Mutating a nanobody against a NIPSNAP domain

The surface this nanobody covers is part helix and part strand, with aromatic and charged side chains beside a stretch of accessible backbone. It belongs to a NIPSNAP domain-containing protein from Sphingomonadales. Every structure and binding verdict here comes from computation, not experiment.

Target sequence: MIFLKAEIAINPGHLEAMLELLETRIFPIMETKGRWRLVGCFVQRTGRLNTIVDLWEMDDYADFAATYAAFREQPDYPEIRVLLDTYVETETLTFMEARGGLIARRENDLWT

Starting nanobody: QLQLVESGGGLVQAGGSLRLSCTASGFANVMGWFRQGPGKEREFVASISYSGGTINYADSVKGRFTISRDNAKNTLYLQMNSLKSEDTAVYYCAASNTWRRYGNIYPSQYDYWGKGTRVTVSS

Predicted complex (target, then binder):
């Protein structure tokens, strides 16, 4: 089991639009057409502002690749790609392993 | 540490073609090719995002070189056609964890580097 941190720097004026795109379209695709499990979505309040951090849980790197392929195959992917190219300035991806700490549970799509 | 290993360099006559490969030991978000000719600074050649949706070329290679990647094999390619003597260089594979909207075109934007493969274009 591995974790993905996505740090997404957003172009000025587009933060709320990007959050809506994530919540209503991208997150559901990743979880229902793929096998990623959302741990959390955060907006940075210090450091680099206008930046979203998503944490994902997945089984392995094959799970990452398969889910990303499923995302690219969605009928609305071209429209989503145009929106991402408008909203996102940079995206940094970091794979991580859990160490002796809490791990979000997949069966609990809401934190308990 | 992500490891990058280039192959496919060699000697070729002007007008010829070569295909370079770079195998990564794991995930890379953006991958790119740079080159360094004798007595010159390292220069950008081409870059490609993980999705393949963001591709950039240096003006000097546009129309002659094609970058591609096979994510299932963690492998980056550079198809070089219509080679010129000016293309003689050591070619470096590079990778970045960060995708940038306008492209990853500067060496400082890359976190991992291969050791390079030599391409020599003879007249």
């Amino acid at each position: 089991m591995i974790f993905l941190k996505a740090e997404i720097a957003i172009n000025p004026g587009h933060l709320e639009a990007m959050l809506e795109l994530l919540e209503t379209r991208i997150f559901p695709i990743m979880e229902t057409k793929g096998r990623w499990r959302l741990v959390g979505c955060f907006v940075q309040r210090t450091g680099r502002l206008n930046t979203i951090v998503d944490l994902w849980e997945m089984d392995d790197y094959a799970d990452f690749a398969a889910t990303y392929a499923a995302f690219r195959e969605q009928p609305d992917y071209p429209e989503i790609r145009v929106l991402l190219d408008t909203y996102v300035e940079t995206e940094t991806l970091t794979f991580m392993e859990a160490r002796g700490g809490l791990i979000a549970r997949r069966e609990n799509d809401l934190w308990t | 540490q992500l490891q990058l290993v280039e192959s496919g360099g060699g000697l070729v006559q002007a007008g010829g073609s070569l295909r370079l490969s770079c195998t990564a030991s794991g995930f890379a978000n953006v991958m790119g090719w740079f080159r360094q000719g004798p007595g010159k600074e390292r220069e950008f050649v081409a870059s490609i995002s993980y999705s393949g949706g963001t591709i950039n070329y240096a003006d000097s290679v546009k129309g002659r070189f094609t970058i591609s990647r096979d994510n299932a094999k963690n492998t980056l390619y550079l198809q070089m056609n219509s080679l010129k003597s000016e293309d003689t260089a050591v070619y470096y594979c590079a990778a970045s964890n960060t995708w940038r909207r306008y492209g990853n075109i500067y060496p400082s934007q890359y976190d991992y580097w291969g050791k390079g493969t030599r391409v020599t274009v003879s007249s």

Numbering runs sequentially along each chain, without an antibody scheme. Each round mutates the incumbent, the best nanobody so far.

Is Asn29→Gln + Gly103→Phe predicted to be beneficial, detrimental or neutral? Strongly detrimental. Binder Asn29 hydrogen-bonds to the backbone of target Glu91 and rests against target Leu93, while binder Gly103 has no lasting contact. The variant cannot be placed reliably, and neither mutation can be blamed alone.

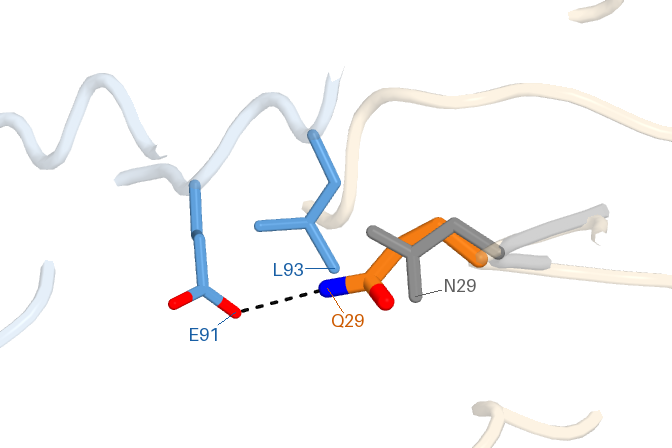
Asn29→Gln near target Glu91 and Leu93, with the old side chain gray, the new one orange and target residues blue. Throughout, dashed lines are the polar contacts of just the one model drawn; only those that persist from model to model count as bonds in the text.

Is Tyr50→Met + Arg101→Asp likely to make the binder stickier? No, it is predicted to be far less sticky. The tyrosine lies against target Phe64 and Tyr68, and the arginine against target Asp85 and Glu89. No dependable pose emerges, perhaps because a ring is lost and an acid now faces acids.

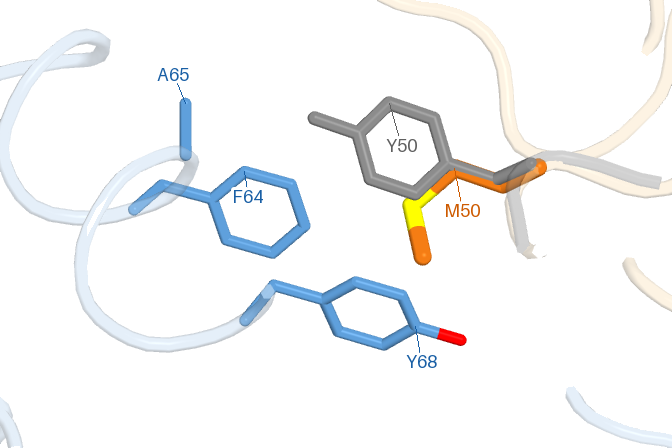
Tyr50→Met, laid onto the incumbent's pose, near target Phe64, Ala65 and Tyr68.

Should Ser51→Asp + Asn97→Gln be avoided? No, it boosts predicted binding, and both mutations enter the incumbent. Binder Asp51 keeps serine's contact with target Tyr68 and backbone hydrogen bond to target Arg72, adding a hydrogen bond to target Tyr77 and a salt bridge with target Arg81. Binder residue 97 pairs backbones with target Leu93 as before. The carboxylate offers a plausible explanation, though it is not tested alone.

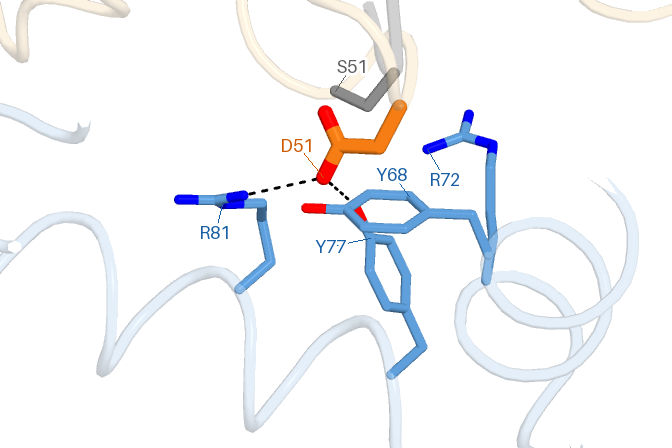
Ser51→Asp among target Tyr68, Arg72, Tyr77 and Arg81.

Which label fits Tyr50→Asp + Asp51→Thr: beneficial, detrimental or neutral? Strongly detrimental in the prediction, with no credible complex. Putting a charge against target Phe64 and Tyr68 is probably costly, and threonine cannot form the salt bridge with target Arg81.

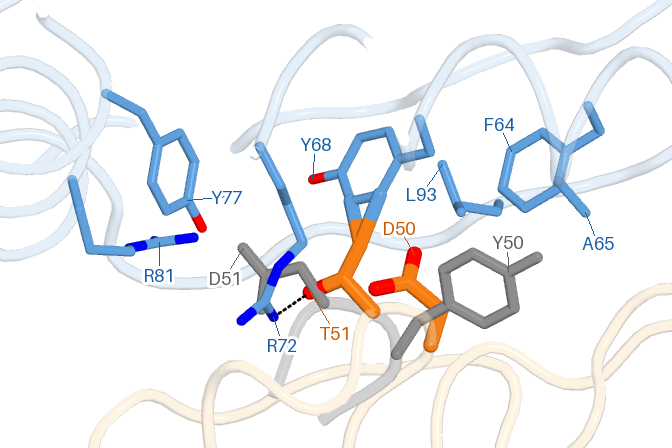
Tyr50→Asp + Asp51→Thr near target Phe64, Tyr68, Tyr77 and Arg81.

Would Asp51→Ser + Arg101→Ser make a stickier binder? No, the expected hold is far weaker. The pair removes the charges facing target Arg81 on one side and target Asp85 and Glu89 on the other. Without a trustworthy pose, their separate effects are unclear.

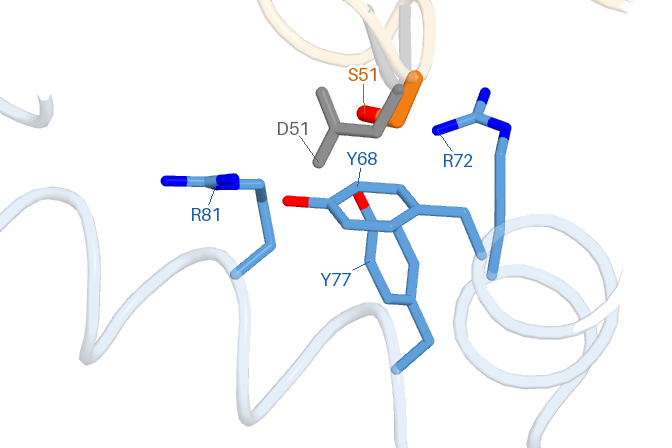
Asp51→Ser, overlaid on the incumbent's pose, near target Tyr68, Arg72, Tyr77 and Arg81.

Should Thr98→His be avoided? Yes, predicted binding drops sharply. Threonine hydrogen-bonds to target Thr92, whereas the histidine variant finds no convincing placement. The ring may be too bulky so close to the strand.

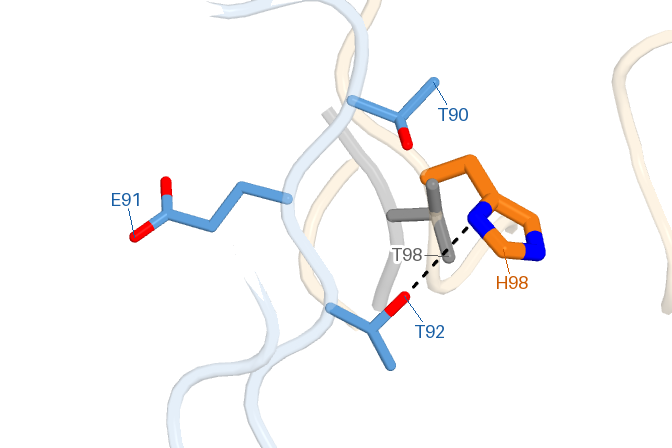
Thr98→His beside target Thr90, Glu91 and Thr92.

Is Tyr50→Trp + Gln97→Glu computed to help, harm or do neither? It harms greatly. Tryptophan still meets target Phe64 and Tyr68, and glutamate keeps the backbone bond with target Leu93. Binder Asp51 loses its hydrogen bond to target Tyr77, but that hardly explains so large a drop.

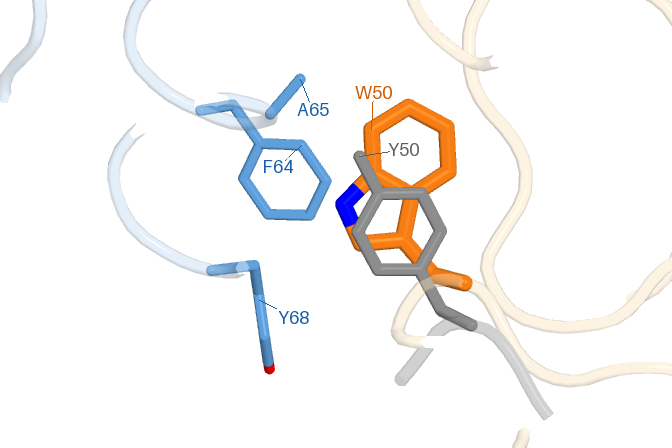
Tyr50→Trp beside target Phe64, Ala65 and Tyr68.

Is Tyr50→Met alone likely to tighten the grip? No, the modelled grip is far looser. Methionine retains contact with target Phe64 and Tyr68 and also reaches target Leu93. Elsewhere, binder Phe27 gains target Tyr61, while binder Arg101 stops packing against target Asp85. Touching the same neighbors is evidently not enough, and a flat, rigid ring may suit this aromatic patch better than a flexible chain.

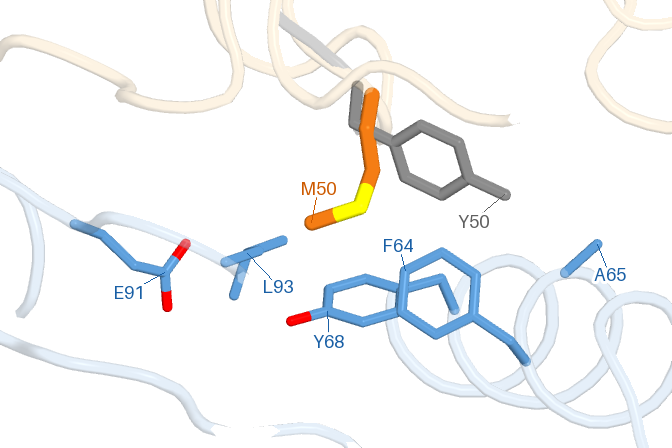
Tyr50→Met near target Phe64, Tyr68 and Leu93.

Is Phe27→Met + Tyr50→Asn a pair to avoid? Yes, predicted binding drops. Binder residue 27 keeps target Phe64 and Phe95 but loses target Leu93, and binder residue 50 keeps target Tyr68 but loses target Phe64. Removing both rings probably leaves this hydrophobic surface less well covered.

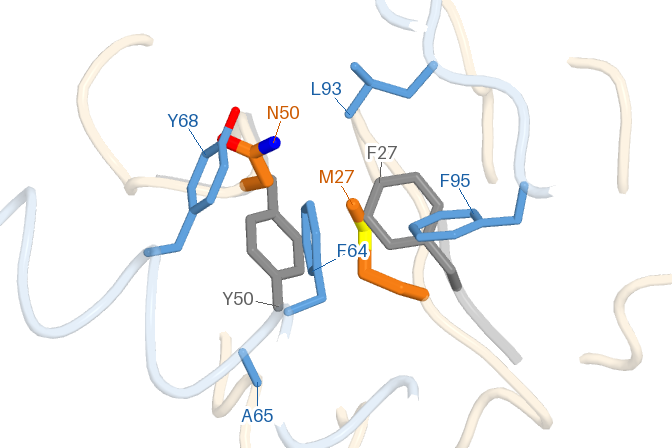
Phe27→Met + Tyr50→Asn near target Phe64, Tyr68, Leu93 and Phe95.

Does Thr98→Arg + Trp99→Arg count as beneficial, detrimental or neutral? The prediction is strongly detrimental, and the pose is uncertain. The threonine bonds to target Thr92, and the tryptophan covers target Val88 and Thr90. Long, charged side chains seem poor substitutes for a compact hydroxyl and a broad ring.

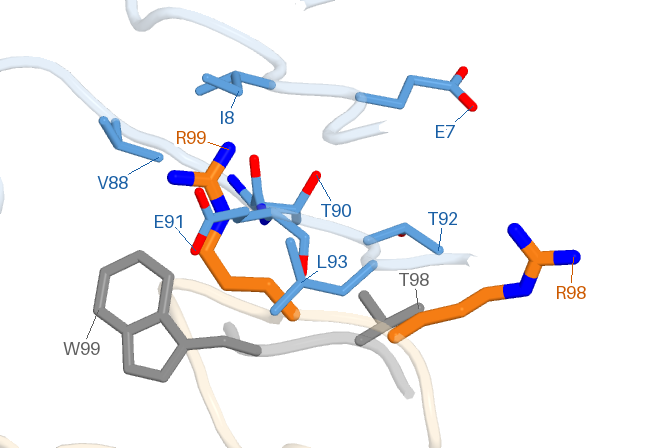
Thr98→Arg + Trp99→Arg, laid onto the incumbent's pose, near target Val88, Thr90 and Thr92.

Is Asp51→Ser + Ile105→Pro likely to add stickiness? No, the computed binder is less sticky. Serine keeps only the contact with target Tyr68, giving up the bonds to target Arg72, Tyr77 and Arg81, and binder Arg101 loses its packing with target Asp85. Binder residue 105 makes no steady contact either way. This supports a role for the carboxylate, although proline could also distort the loop.

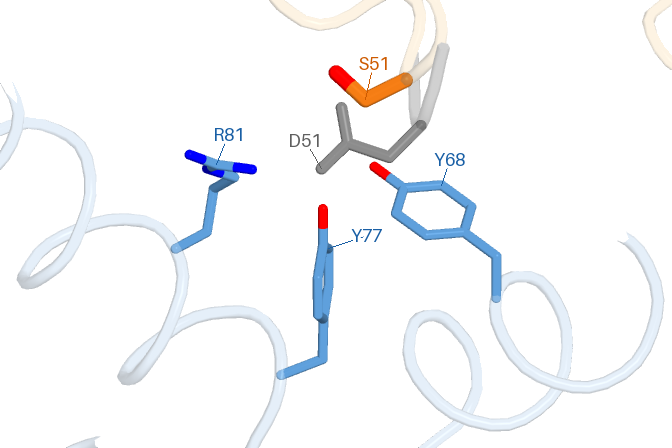
Asp51→Ser beside target Tyr68, Tyr77 and Arg81.

Should Arg101→Ser by itself be avoided? No, it improves predicted binding and is carried forward. Serine gives up arginine's contacts with target Asp85 and packing against target Glu89, but keeps the backbone pairing and adds hydrogen bonds to the backbone of target Val88 and Glu89. Target Thr90 now touches binder Thr98 instead of binder Trp99. A small hydroxyl appears to fit this strand well, so the earlier failure alongside Asp51→Ser cannot be pinned on this mutation alone.

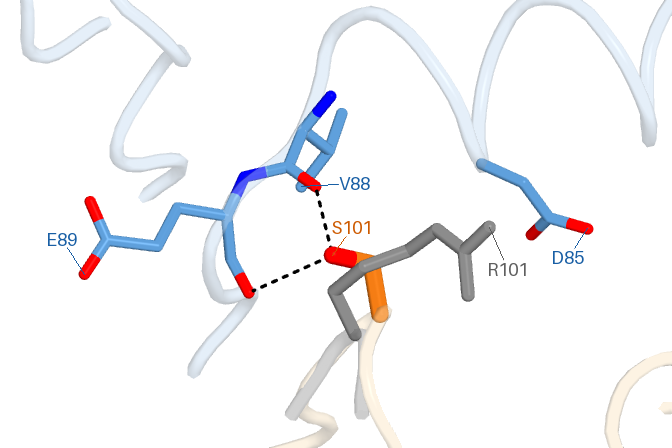
Arg101→Ser near target Asp85, Val88 and Glu89.

Is Asn29→His + Thr54→Glu expected to be a gain, a loss or neutral? A loss. Histidine still hydrogen-bonds to target Glu91 and touches target Leu93, and now also packs against that glutamate. Binder residue 54 goes from grazing target Arg81 and Asp85 to having no consistent partner. These contacts do not clearly explain the decline.

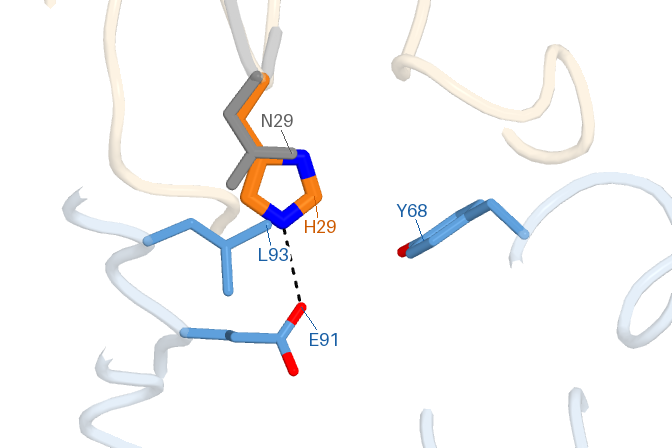
Asn29→His near target Tyr68, Glu91 and Leu93.

Would Tyr50→Trp + Asp51→Trp make the binder cling better? No, it is predicted to cling less well. Binder Trp50 preserves the aromatic contacts. Binder Trp51 leans on target Tyr68 and Arg81 but lacks aspartate's hydrogen bonds and salt bridge, which suggests that bulk does not replace polar pairing.

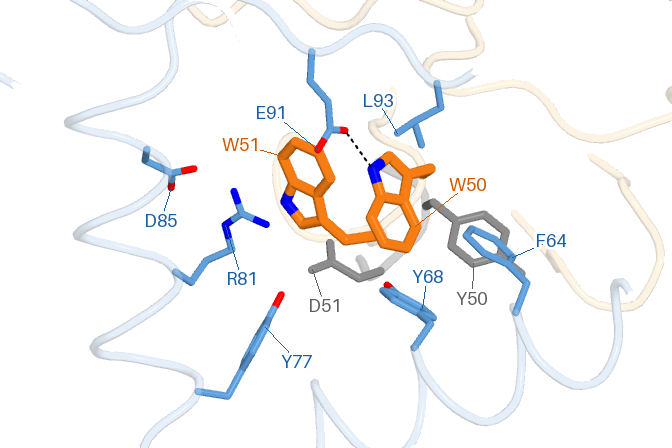
Tyr50→Trp + Asp51→Trp near target Phe64, Tyr68, Tyr77 and Arg81.

Should Asn29→Asp be avoided? Yes, modelled binding falls steeply, leaving no reliable pose. Asparagine can donate a hydrogen bond to the backbone of target Glu91. Aspartate has nearly the same shape but cannot donate, and the glutamate may also repel it.

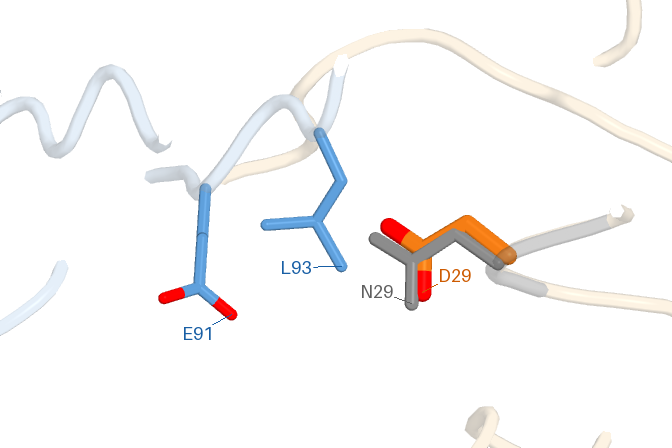
Asn29→Asp, overlaid on the incumbent's pose, beside target Glu91 and Leu93.

Which describes Tyr50→Ser + Trp99→Met: beneficial, detrimental or neutral? Strongly detrimental, as computed. Binder residue 50 loses target Phe64, and binder residue 99 loses target Val88 while keeping its backbone bond with target Glu91. Binder Asp51 also lets go of target Arg72. New contacts from binder Ser101 and Tyr102 to target Asp85 apparently cannot make up for the missing rings.

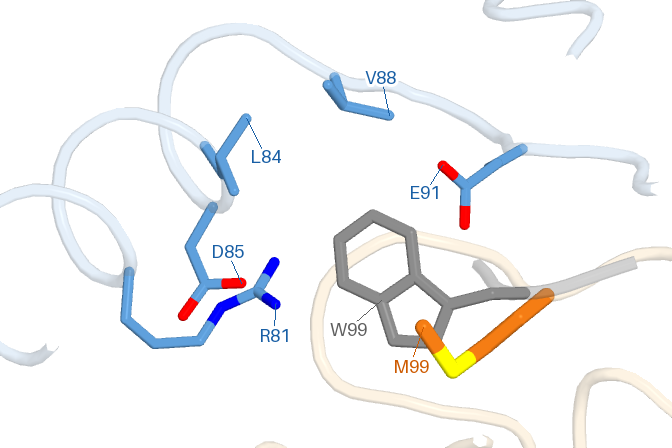
Trp99→Met near target Leu84, Asp85, Val88 and Glu91.

Is Asn29→Phe + Ser101→Arg likely to make the binder stickier? No, it is predicted to be much less sticky, with no settled placement. Phenylalanine's side chain cannot hydrogen-bond to target Glu91, and arginine removes the hydroxyl beside target Val88 and Glu89. Earlier incumbents dock with that arginine, so phenylalanine is the likelier cause of the lost pose.

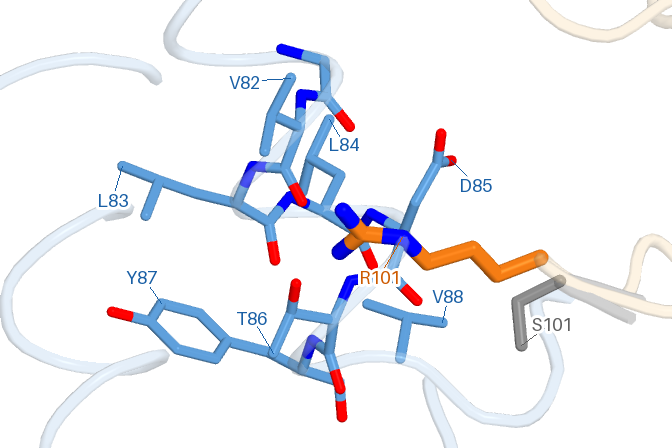
Ser101→Arg, laid onto the incumbent's pose, near target Leu84, Asp85 and Val88.

Should Asn29→Gln + Tyr102→Gly be avoided? No, it raises predicted binding, and the pair joins the incumbent. Glutamine hydrogen-bonds to target Glu91, where asparagine bonds specifically to the backbone, and stays against target Leu93. Binder residue 102 has no steady contact before or after, but binder Asp51 gains packing with target Arg72, and binder Trp99 with target Asp85. Glycine may let the loop settle, though neither mutation is isolated. Asn29→Gln fares badly with Gly103→Phe in the starting design, so its company seems to matter.

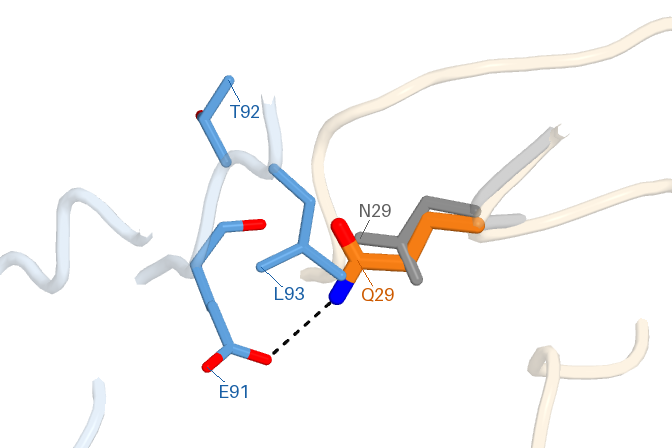
Asn29→Gln beside target Glu91, Thr92 and Leu93.

This incumbent is the best design overall, carrying Asn29→Gln + Ser51→Asp + Asn97→Gln + Arg101→Ser + Tyr102→Gly. It is predicted to bind far better than the start, with a confidently modelled interface.

Final nanobody: QLQLVESGGGLVQAGGSLRLSCTASGFAQVMGWFRQGPGKEREFVASISYDGGTINYADSVKGRFTISRDNAKNTLYLQMNSLKSEDTAVYYCAASQTWRSGGNIYPSQYDYWGKGTRVTVSS

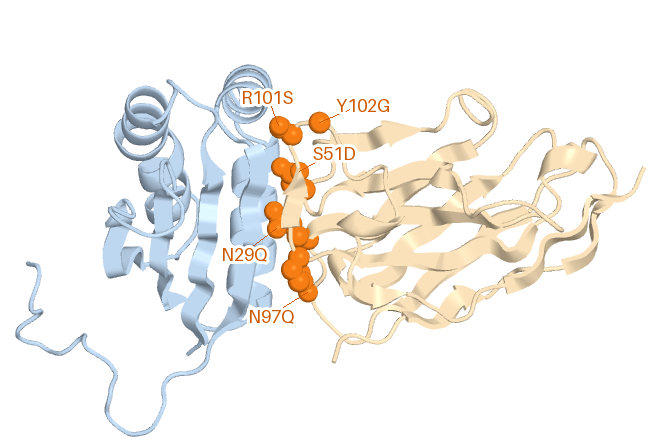
The final complex, with the target pale blue, the binder pale orange and side chains that differ from the start as orange spheres.

The predictions favor a binder whose residues 97, 99 and 101 pair backbones with target Leu93, Glu91 and Glu89. Along that binder stretch, they favor threonine at 98 for target Thr92, tryptophan at 99 over target Val88, and a small serine at 101. Binder Phe27 and Tyr50 cover the hydrophobic patch around target Phe64, binder Asp51 supplies an acid for target Tyr77 and Arg81, and a neutral amide at binder position 29 suits target Glu91.

They disfavor an acid at binder position 29, bulk at 98 and methionine at 50. Every other variant that replaces binder Phe27, Tyr50, Asp51 or Trp99 also fares worse, although that evidence comes from paired mutations.